The starting design was a nanobody directed at the sHSP domain of the mitochondrial 22 kDa heat shock protein from pea (Pisum sativum).

Target sequence: VLSAASRRGWDARETEDALFLRLDMPGLGKEDVKISVEQNTLTIKGEEGAKESEEKEKSGRRFSSRIDLPEKLYKIDVIKAEMKNGVLKVTVPKMKEEERNNVINVKVD

Starting nanobody: EVQLVESGGGLVQPGRSLTLSCAASGFIARIIYMGWYRQAPGKQRELVAAILSYGTGYADSVKGRFTISRDNAKNSIYLQMNSLRPEDTALYYCAALIISGGGPGTYWGQGTQVTVSS

Folding the sequences together gives this model.
Amino acid sequence: VLSAASRRGWDARETEDALFLRLDMPGLGKEDVKISVEQNTLTIKGEEGAKESEEKEKSGRRFSSRIDLPEKLYKIDVIKAEMKNGVLKVTVPKMKEEERNNVINVKVD
Amino acid sequence: EVQLVESGGGLVQPGRSLTLSCAASGFIARIIYMGWYRQAPGKQRELVAAILSYGTGYADSVKGRFTISRDNAKNSIYLQMNSLRPEDTALYYCAALIISGGGPGTYWGQGTQVTVSS
């Protein structure tokens, strides 16, 4: 393939309520994907062929993405992910404006 | 390759104002959010402000004093910092979640120093 554009591999869409990520991981199932959030970083890793039919080889295709998510804008504790037919879909809900500004001022001296 | 370039840092007296700018350039399919983080010596990097299509967020320590804004035509954001305090002294980094040819990822600038001192 002359360029990566032959298959985009991913996309994103944002609405008022959420960020939706789609990552194409052809050949991988949900057992091949690890998704974690540590502090404010979403890490997505996928590795084809975790069985060790061969050592060293690079056990197949690898996918890795790191996405920093500002806590004040995204609800990182309720991120959802679904893997189907080699496509990983991740939903990152957003905090609404009223949730961020619902705090009553408390004077501290 | 995507680059974020900050500018506008400097030395100012307490109580004064400063405006930071950040421009994103390179092959960019879409910017999901942009924002400002800061890191003082010996401390962890912390969010200052971020802006999305449908909202903004601020650290509690800067609410009411700092304002983030965006110019979509220039892929740029700005941070208006009013009523600056010595504790605002830090290296300020621009960050963005960008969809590029290599996939979604967070990009960081090199930082611009802000020093608030009398």

All structures and outcomes described here come from computational predictions of the interface, and none was measured. Residues are numbered sequentially along each chain, without an antibody numbering scheme.

The nanobody sat across a set of target strands and their neighbouring loops. Its Y33 in CDR1, framework L47, and A50 and L52 in CDR2 gathered around the target loop that carries P70, K72, L73 and Y74. From CDR3, L97, I99 and P104 lay against target W10, A12 and I67, while binder Y33 and T106 both hydrogen-bonded to the backbone of target D68. Salt bridges joined binder R30 to target D11 and binder D60 to target K72. This design was the first reference, the running best from which each candidate was made and against which it was judged.

## Candidate 1: Y54R

Y54R left the modelled interaction about as strong as before. In CDR2, the tyrosine had rested on target T15 and E16, whereas arginine formed a salt bridge with E16 and bonded through its backbone to target R100. Elsewhere, hydrogen bonds to target A12 and S65 disappeared, which may have offset the new charge pair. The reference did not change.

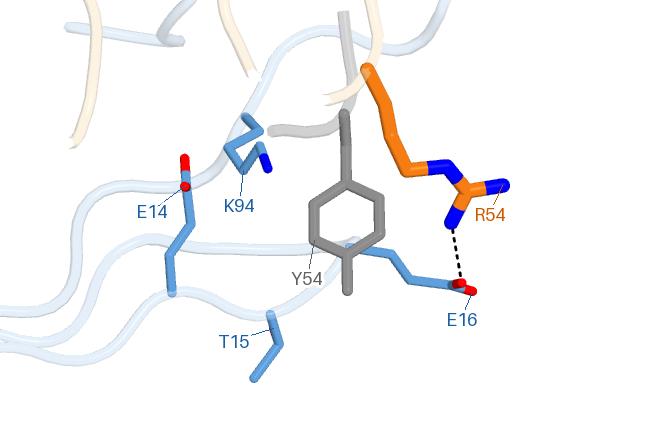
Y54R beside target E14, T15, E16 and K94, with the old side chain in gray, the new one in orange and target residues in blue. Only one of the repeated predictions is pictured each time, with dashes for its possible hydrogen bonds; only those that persist from model to model count as bonds in the text.

## Candidate 2: S53E

S53E made no appreciable difference to predicted binding. The CDR2 serine had only grazed target E14, and glutamate found no lasting partner. Binder I32, Y54 and T56 picked up contacts, but the hydrogen bonds to target A12 and S65 were again lost. The substitution was not kept.

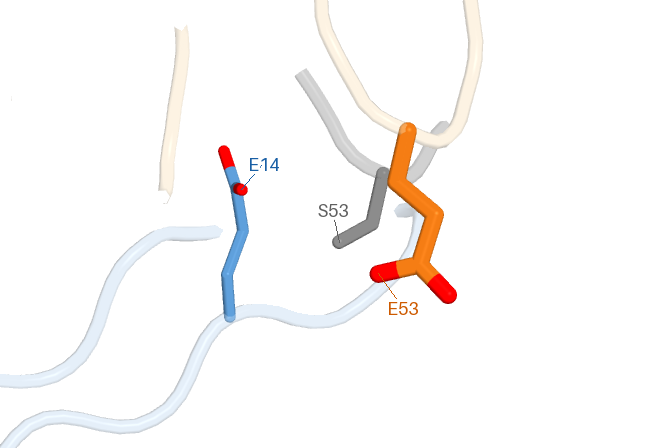
S53E shown with target E14.

## Candidate 3: Y33W

With Y33W, the modelled interaction got stronger. Like tyrosine, tryptophan hydrogen-bonded to the backbone of target D68 and lay against D68, P70 and Y74, so the contacts alone do not explain the gain. Its larger ring system may have covered this patch more fully while still offering a hydrogen bond donor. This candidate became the reference.

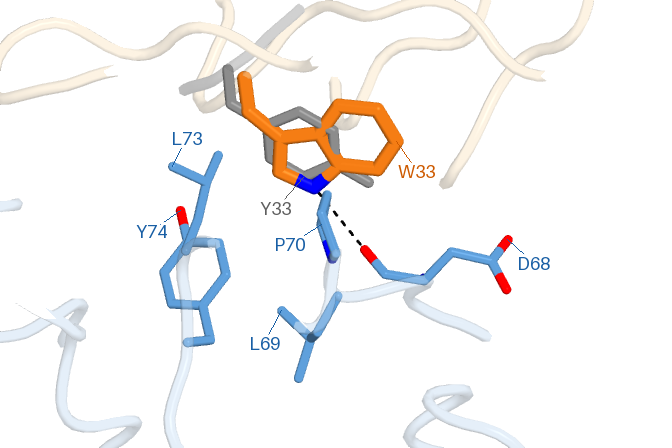
Y33W among target D68, L69, P70, L73 and Y74.

## Candidate 4: R30K + G57Y

R30K + G57Y gave a poorer predicted binder. In CDR1, lysine lost the hydrogen bond that arginine had made to the backbone of target A12 and only skimmed the surface. In CDR2, tyrosine settled onto target K72 and L73, which glycine had scarcely reached, while binder W33 lost its hold on target D68. The setback could not be assigned to either substitution alone, and the pair was dropped.

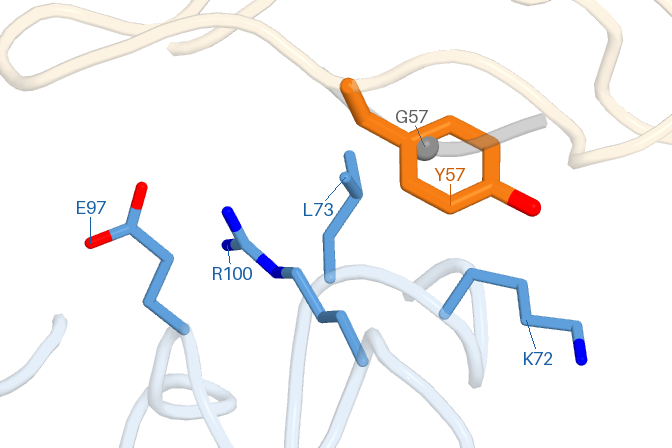
G57Y near target K72, L73, E97 and R100.

## Candidate 5: Y54R

Tried on the reference carrying W33, Y54R made the modelled interaction slightly stronger. The tyrosine's contacts with target E14, T15 and E16 gave way to a salt bridge with E16. A positive side chain plausibly suits this acidic stretch, though the same substitution had been neutral in the starting design, so its value seemed small and dependent on context. R54 joined W33 in the reference.

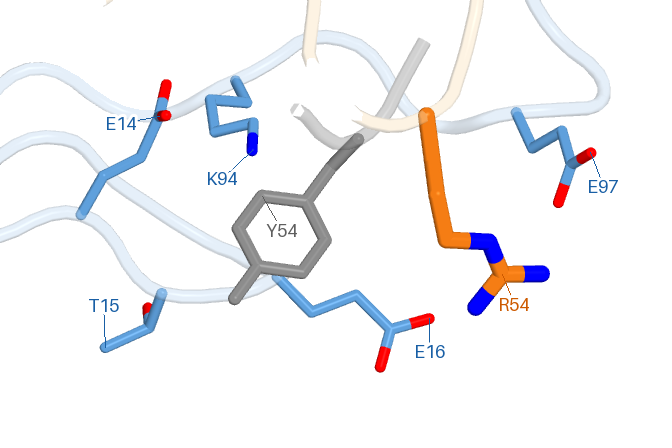
Y54R alongside target E14, T15, E16, K94 and E97.

## Candidate 6: S53E + G57Y

The candidate with S53E + G57Y was a better predicted binder. Y57 lay against target K72, L73 and R100, where an aromatic ring can cover both the leucine and the hydrocarbon stems of the basic residues. Serine 53 had made no stable contact, but E53 touched target E14 and bonded to it through the binder backbone, despite bringing two negative charges close together.

The pose also shifted. Binder W33 and L47 gained contact with target L73, and the salt bridge from binder D60 to target K72 broke. This comparison could not divide the credit between the substitutions, and both were carried forward with W33 and R54.

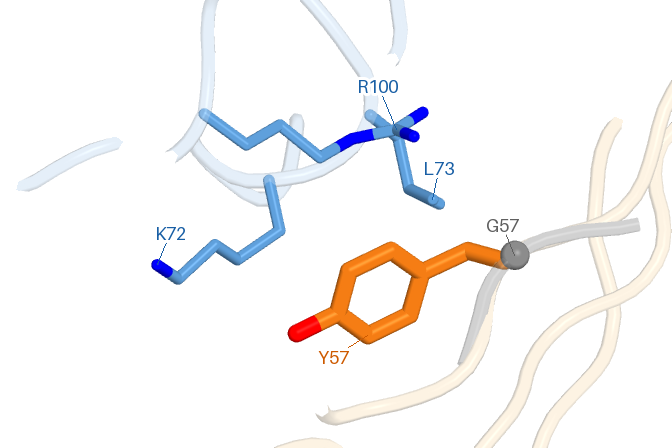
G57Y with target K72, L73 and R100, the old binder superimposed on the new pose.

## Candidate 7: W33Y + R54Y

Restoring two original tyrosines through W33Y + R54Y weakened the modelled interaction. Y33 kept all of the tryptophan's partners. Y54 retained the backbone hydrogen bonds that R54 now made to target E14 and K94, and it touched E14 and E16 as well as T15. Binder P104 came off target W10 while A29 and I99 moved onto it. These contacts offered no clear reason for the decline, and the reference stood.

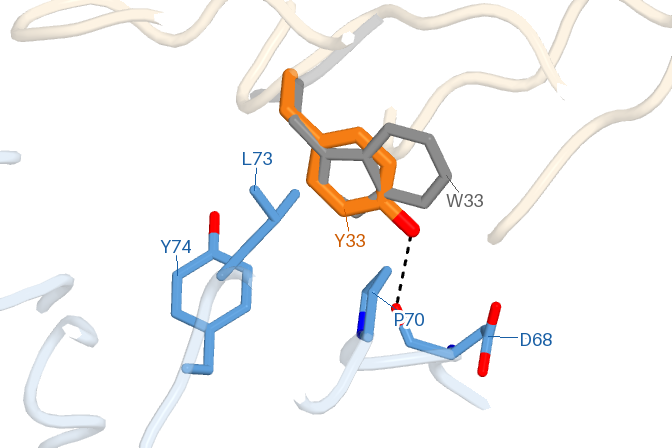
W33Y next to target D68, P70, L73 and Y74.

## Candidate 8: W33Y + Y57G

W33Y + Y57G produced a far poorer predicted binder. Position 33 again kept its contacts, but glycine at 57 was left only brushing target K72 and L73 and no longer reached R100. Binder L47 also slid from target L73 toward E71 and K72. Removal of the ring at 57 looked the likelier cause, although this pair alone could not establish that. Neither substitution was retained.

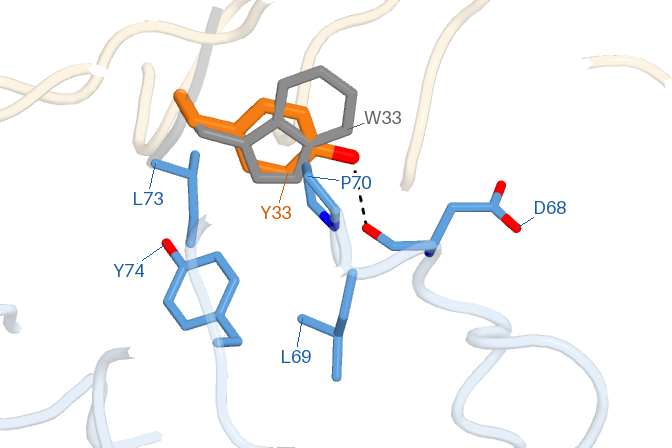
W33Y against target D68, L69, P70, L73 and Y74.

## Candidate 9: E53K + Y57Q

The modelled interaction became much weaker with E53K + Y57Q. Lysine might have been expected to pair with target E14, yet it hardly met that residue, and the backbone hydrogen bond was lost. Glutamine still reached target K72, L73 and R100, but binder L47 lost contact with L73, and binder L52 with Y74. A flexible amide may be a poor replacement for a broad ring even when it touches the same residues, though the two substitutions were not separated. Both were discarded.

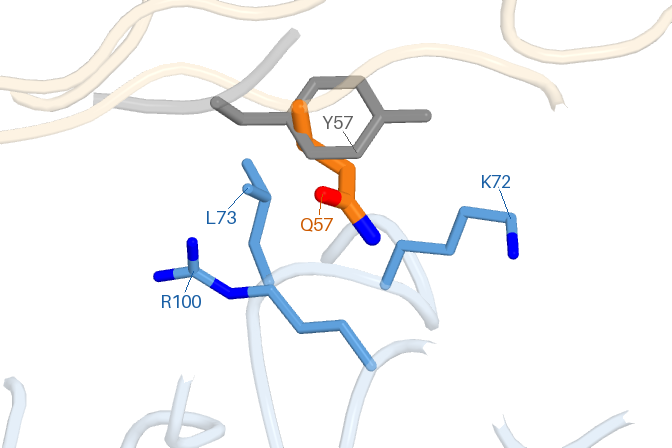
Y57Q facing target K72, L73 and R100.

## Candidate 10: Y57D

On its own, Y57D made the nanobody a far poorer predicted binder. Tyrosine had covered target K72, L73 and R100, but the aspartate variant could not be placed reliably, so no new contacts could be read. Presumably a short carboxylate could not replace the ring's nonpolar surface, even with positive residues nearby. Y57 stayed.

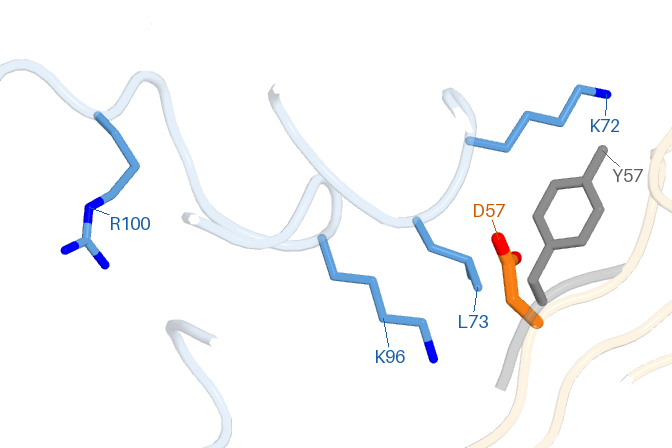
Y57D shown with target K72, L73, K96 and R100.

## Candidate 11: W33Y

W33Y alone left predicted binding essentially unchanged. Tyrosine preserved the hydrogen bond to the backbone of target D68 and the contacts with P70, L73 and Y74, while other CDR1 residues gained contacts with target R8 and D11. The reference kept W33, although its earlier advantage was no longer evident.

This result also clarified candidates 7 and 8, each of which differed from this one at a single position. With tyrosine at 33, losing R54 appeared to carry a clear cost, and losing Y57 a large one.

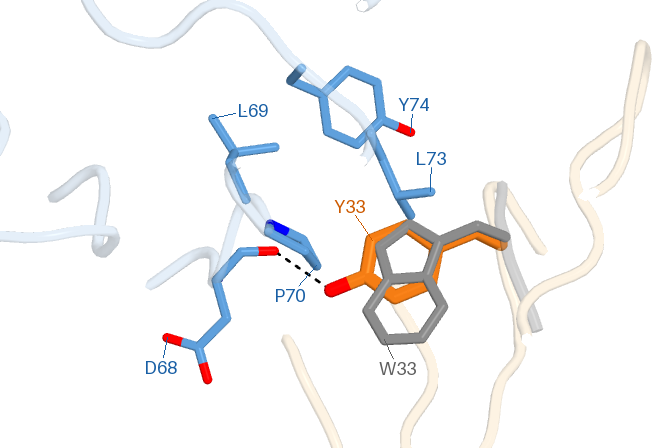
W33Y beside target D68, L69, P70, L73 and Y74.

## Candidate 12: W33V

W33V sharply weakened the modelled interaction. Valine made only glancing contact with target L73 and Y74, and it lost both P70 and the hydrogen bond to D68. Binder L47 and L52 also gave up contacts with this target loop. Position 33 therefore seemed to need the reach or the hydrogen bond donor that tyrosine and tryptophan share, and perhaps both. Valine was rejected.

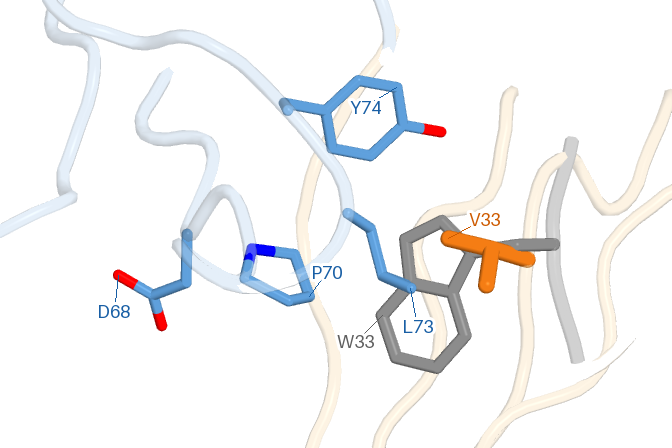
W33V near target D68, P70, L73 and Y74.

## Candidate 13: L52D

A far poorer predicted binder resulted from L52D. The CDR2 leucine had nestled against target L73 and Y74, whereas aspartate just grazed L73, and binder L47 lost that residue too. A carboxylate is costly to strip of water and offers little to a nonpolar patch, which probably accounts for the drop. The reference kept its leucine.

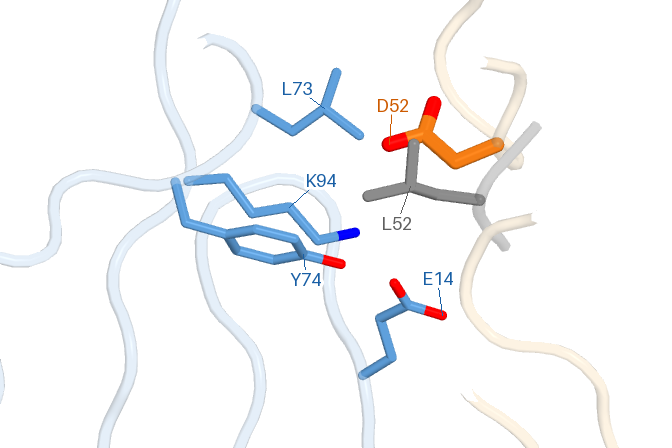
L52D among target E14, L73, Y74 and K94.

## Candidate 14: G102E

G102E neither strengthened nor weakened the modelled interaction noticeably. The CDR3 glycine had no regular partner, and glutamate formed a salt bridge with target R8. New hydrogen bonds to target S65 and R66 appeared as well. These additions brought no net benefit, perhaps because polar contacts must compete with water, and the substitution was not adopted.

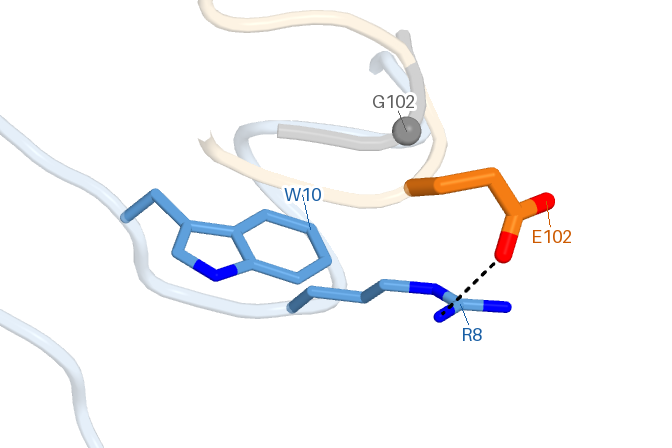
G102E with target R8 and W10.

## Candidate 15: E53H + P104V

Combining E53H + P104V made the modelled interaction much weaker. Histidine lost the backbone hydrogen bond and close contact with target E14. In CDR3, valine kept the proline's contacts with target W10 and I67, added L23, and bonded through its backbone to S65. However, binder W33 lost its hydrogen bond to target D68, and binder I32 left target L19. Local gains thus came with losses elsewhere, and neither substitution could be singled out. The pair was set aside.

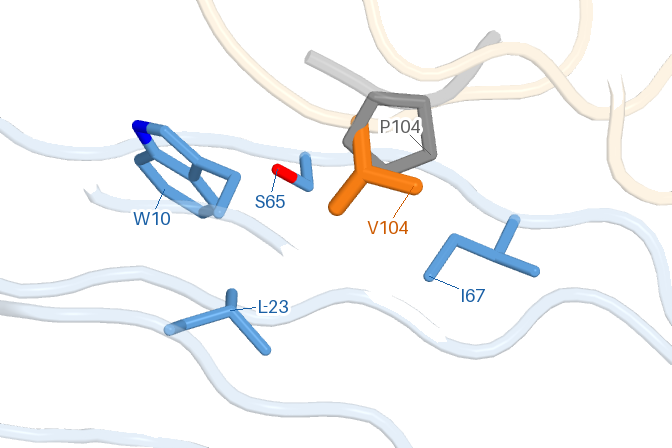
P104V alongside target W10, L23, S65 and I67.

## Candidate 16: R30S

R30S yielded a poorer predicted binder. Arginine had rested on target A12 and hydrogen-bonded to its backbone, while serine made no persistent contact. More distant contacts also vanished, including binder Y57 with target R100 and the salt bridge from binder K63 to target E97. R30 was retained.

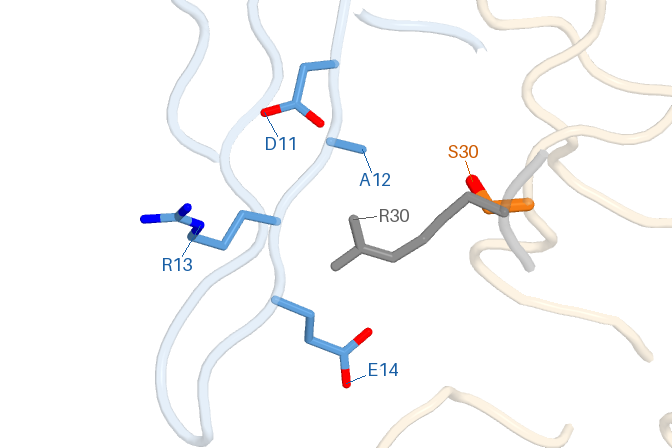
R30S beside target D11, A12, R13 and E14.

## Candidate 17: R30V

With R30V, predicted binding stayed about level. Valine also gave up the contacts with target A12 and only brushed target V1, so losing those contacts could not by itself explain the serine result. Binder F27 and A29 gained contacts near the target's N terminus, which may have compensated. The reference remained as it was.

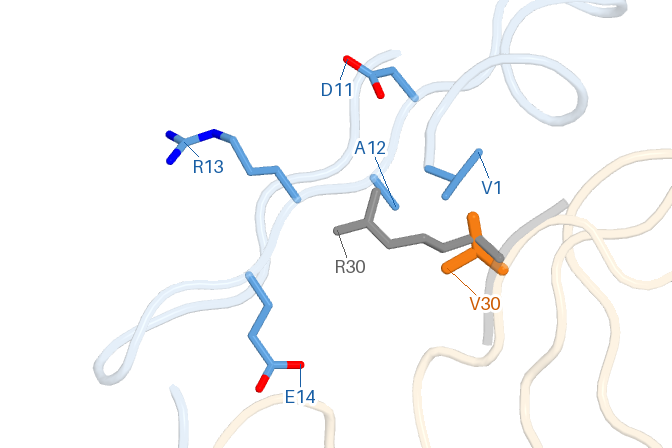
R30V shown with target V1, D11, A12, R13 and E14.

## The resulting design and what the target favors

The best design was candidate 6, which carried Y33W + S53E + Y54R + G57Y. It was a far better predicted binder than the starting nanobody, although its interface was modelled with only moderate confidence.

Final nanobody: EVQLVESGGGLVQPGRSLTLSCAASGFIARIIWMGWYRQAPGKQRELVAAILERGTYYADSVKGRFTISRDNAKNSIYLQMNSLRPEDTALYYCAALIISGGGPGTYWGQGTQVTVSS

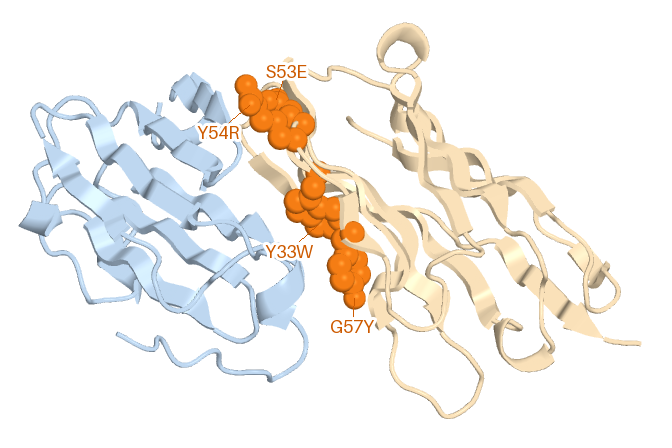
The whole final complex, with the target in pale blue, the binder in pale orange and the side chains that differ from the start as orange spheres.

Above all, the predictions favored aromatic and nonpolar coverage of the target loop from P70 to Y74, carried by binder positions 33, 52 and 57. Position 33 called for a large aromatic able to donate a hydrogen bond to the backbone of target D68, with tryptophan ahead at first and tyrosine about equal in the final setting. Position 52 favored leucine against target L73 and Y74, and position 57 favored tyrosine across target K72, L73 and R100.

Preferences around this core were less certain. Arginine at binder position 54 was modestly favored beside the target's acidic E14 to E16 stretch. Glutamate at 53 belonged to the best design but was neutral when tried alone, and position 30 accepted arginine or valine better than serine.

The predictions argued against valine at 33, glycine at 57, and aspartate at either 52 or 57. They also gave little support to choosing residues by charge alone: new salt bridges brought slight gains at most, while every candidate that removed a large nonpolar side chain from the core was a far poorer predicted binder.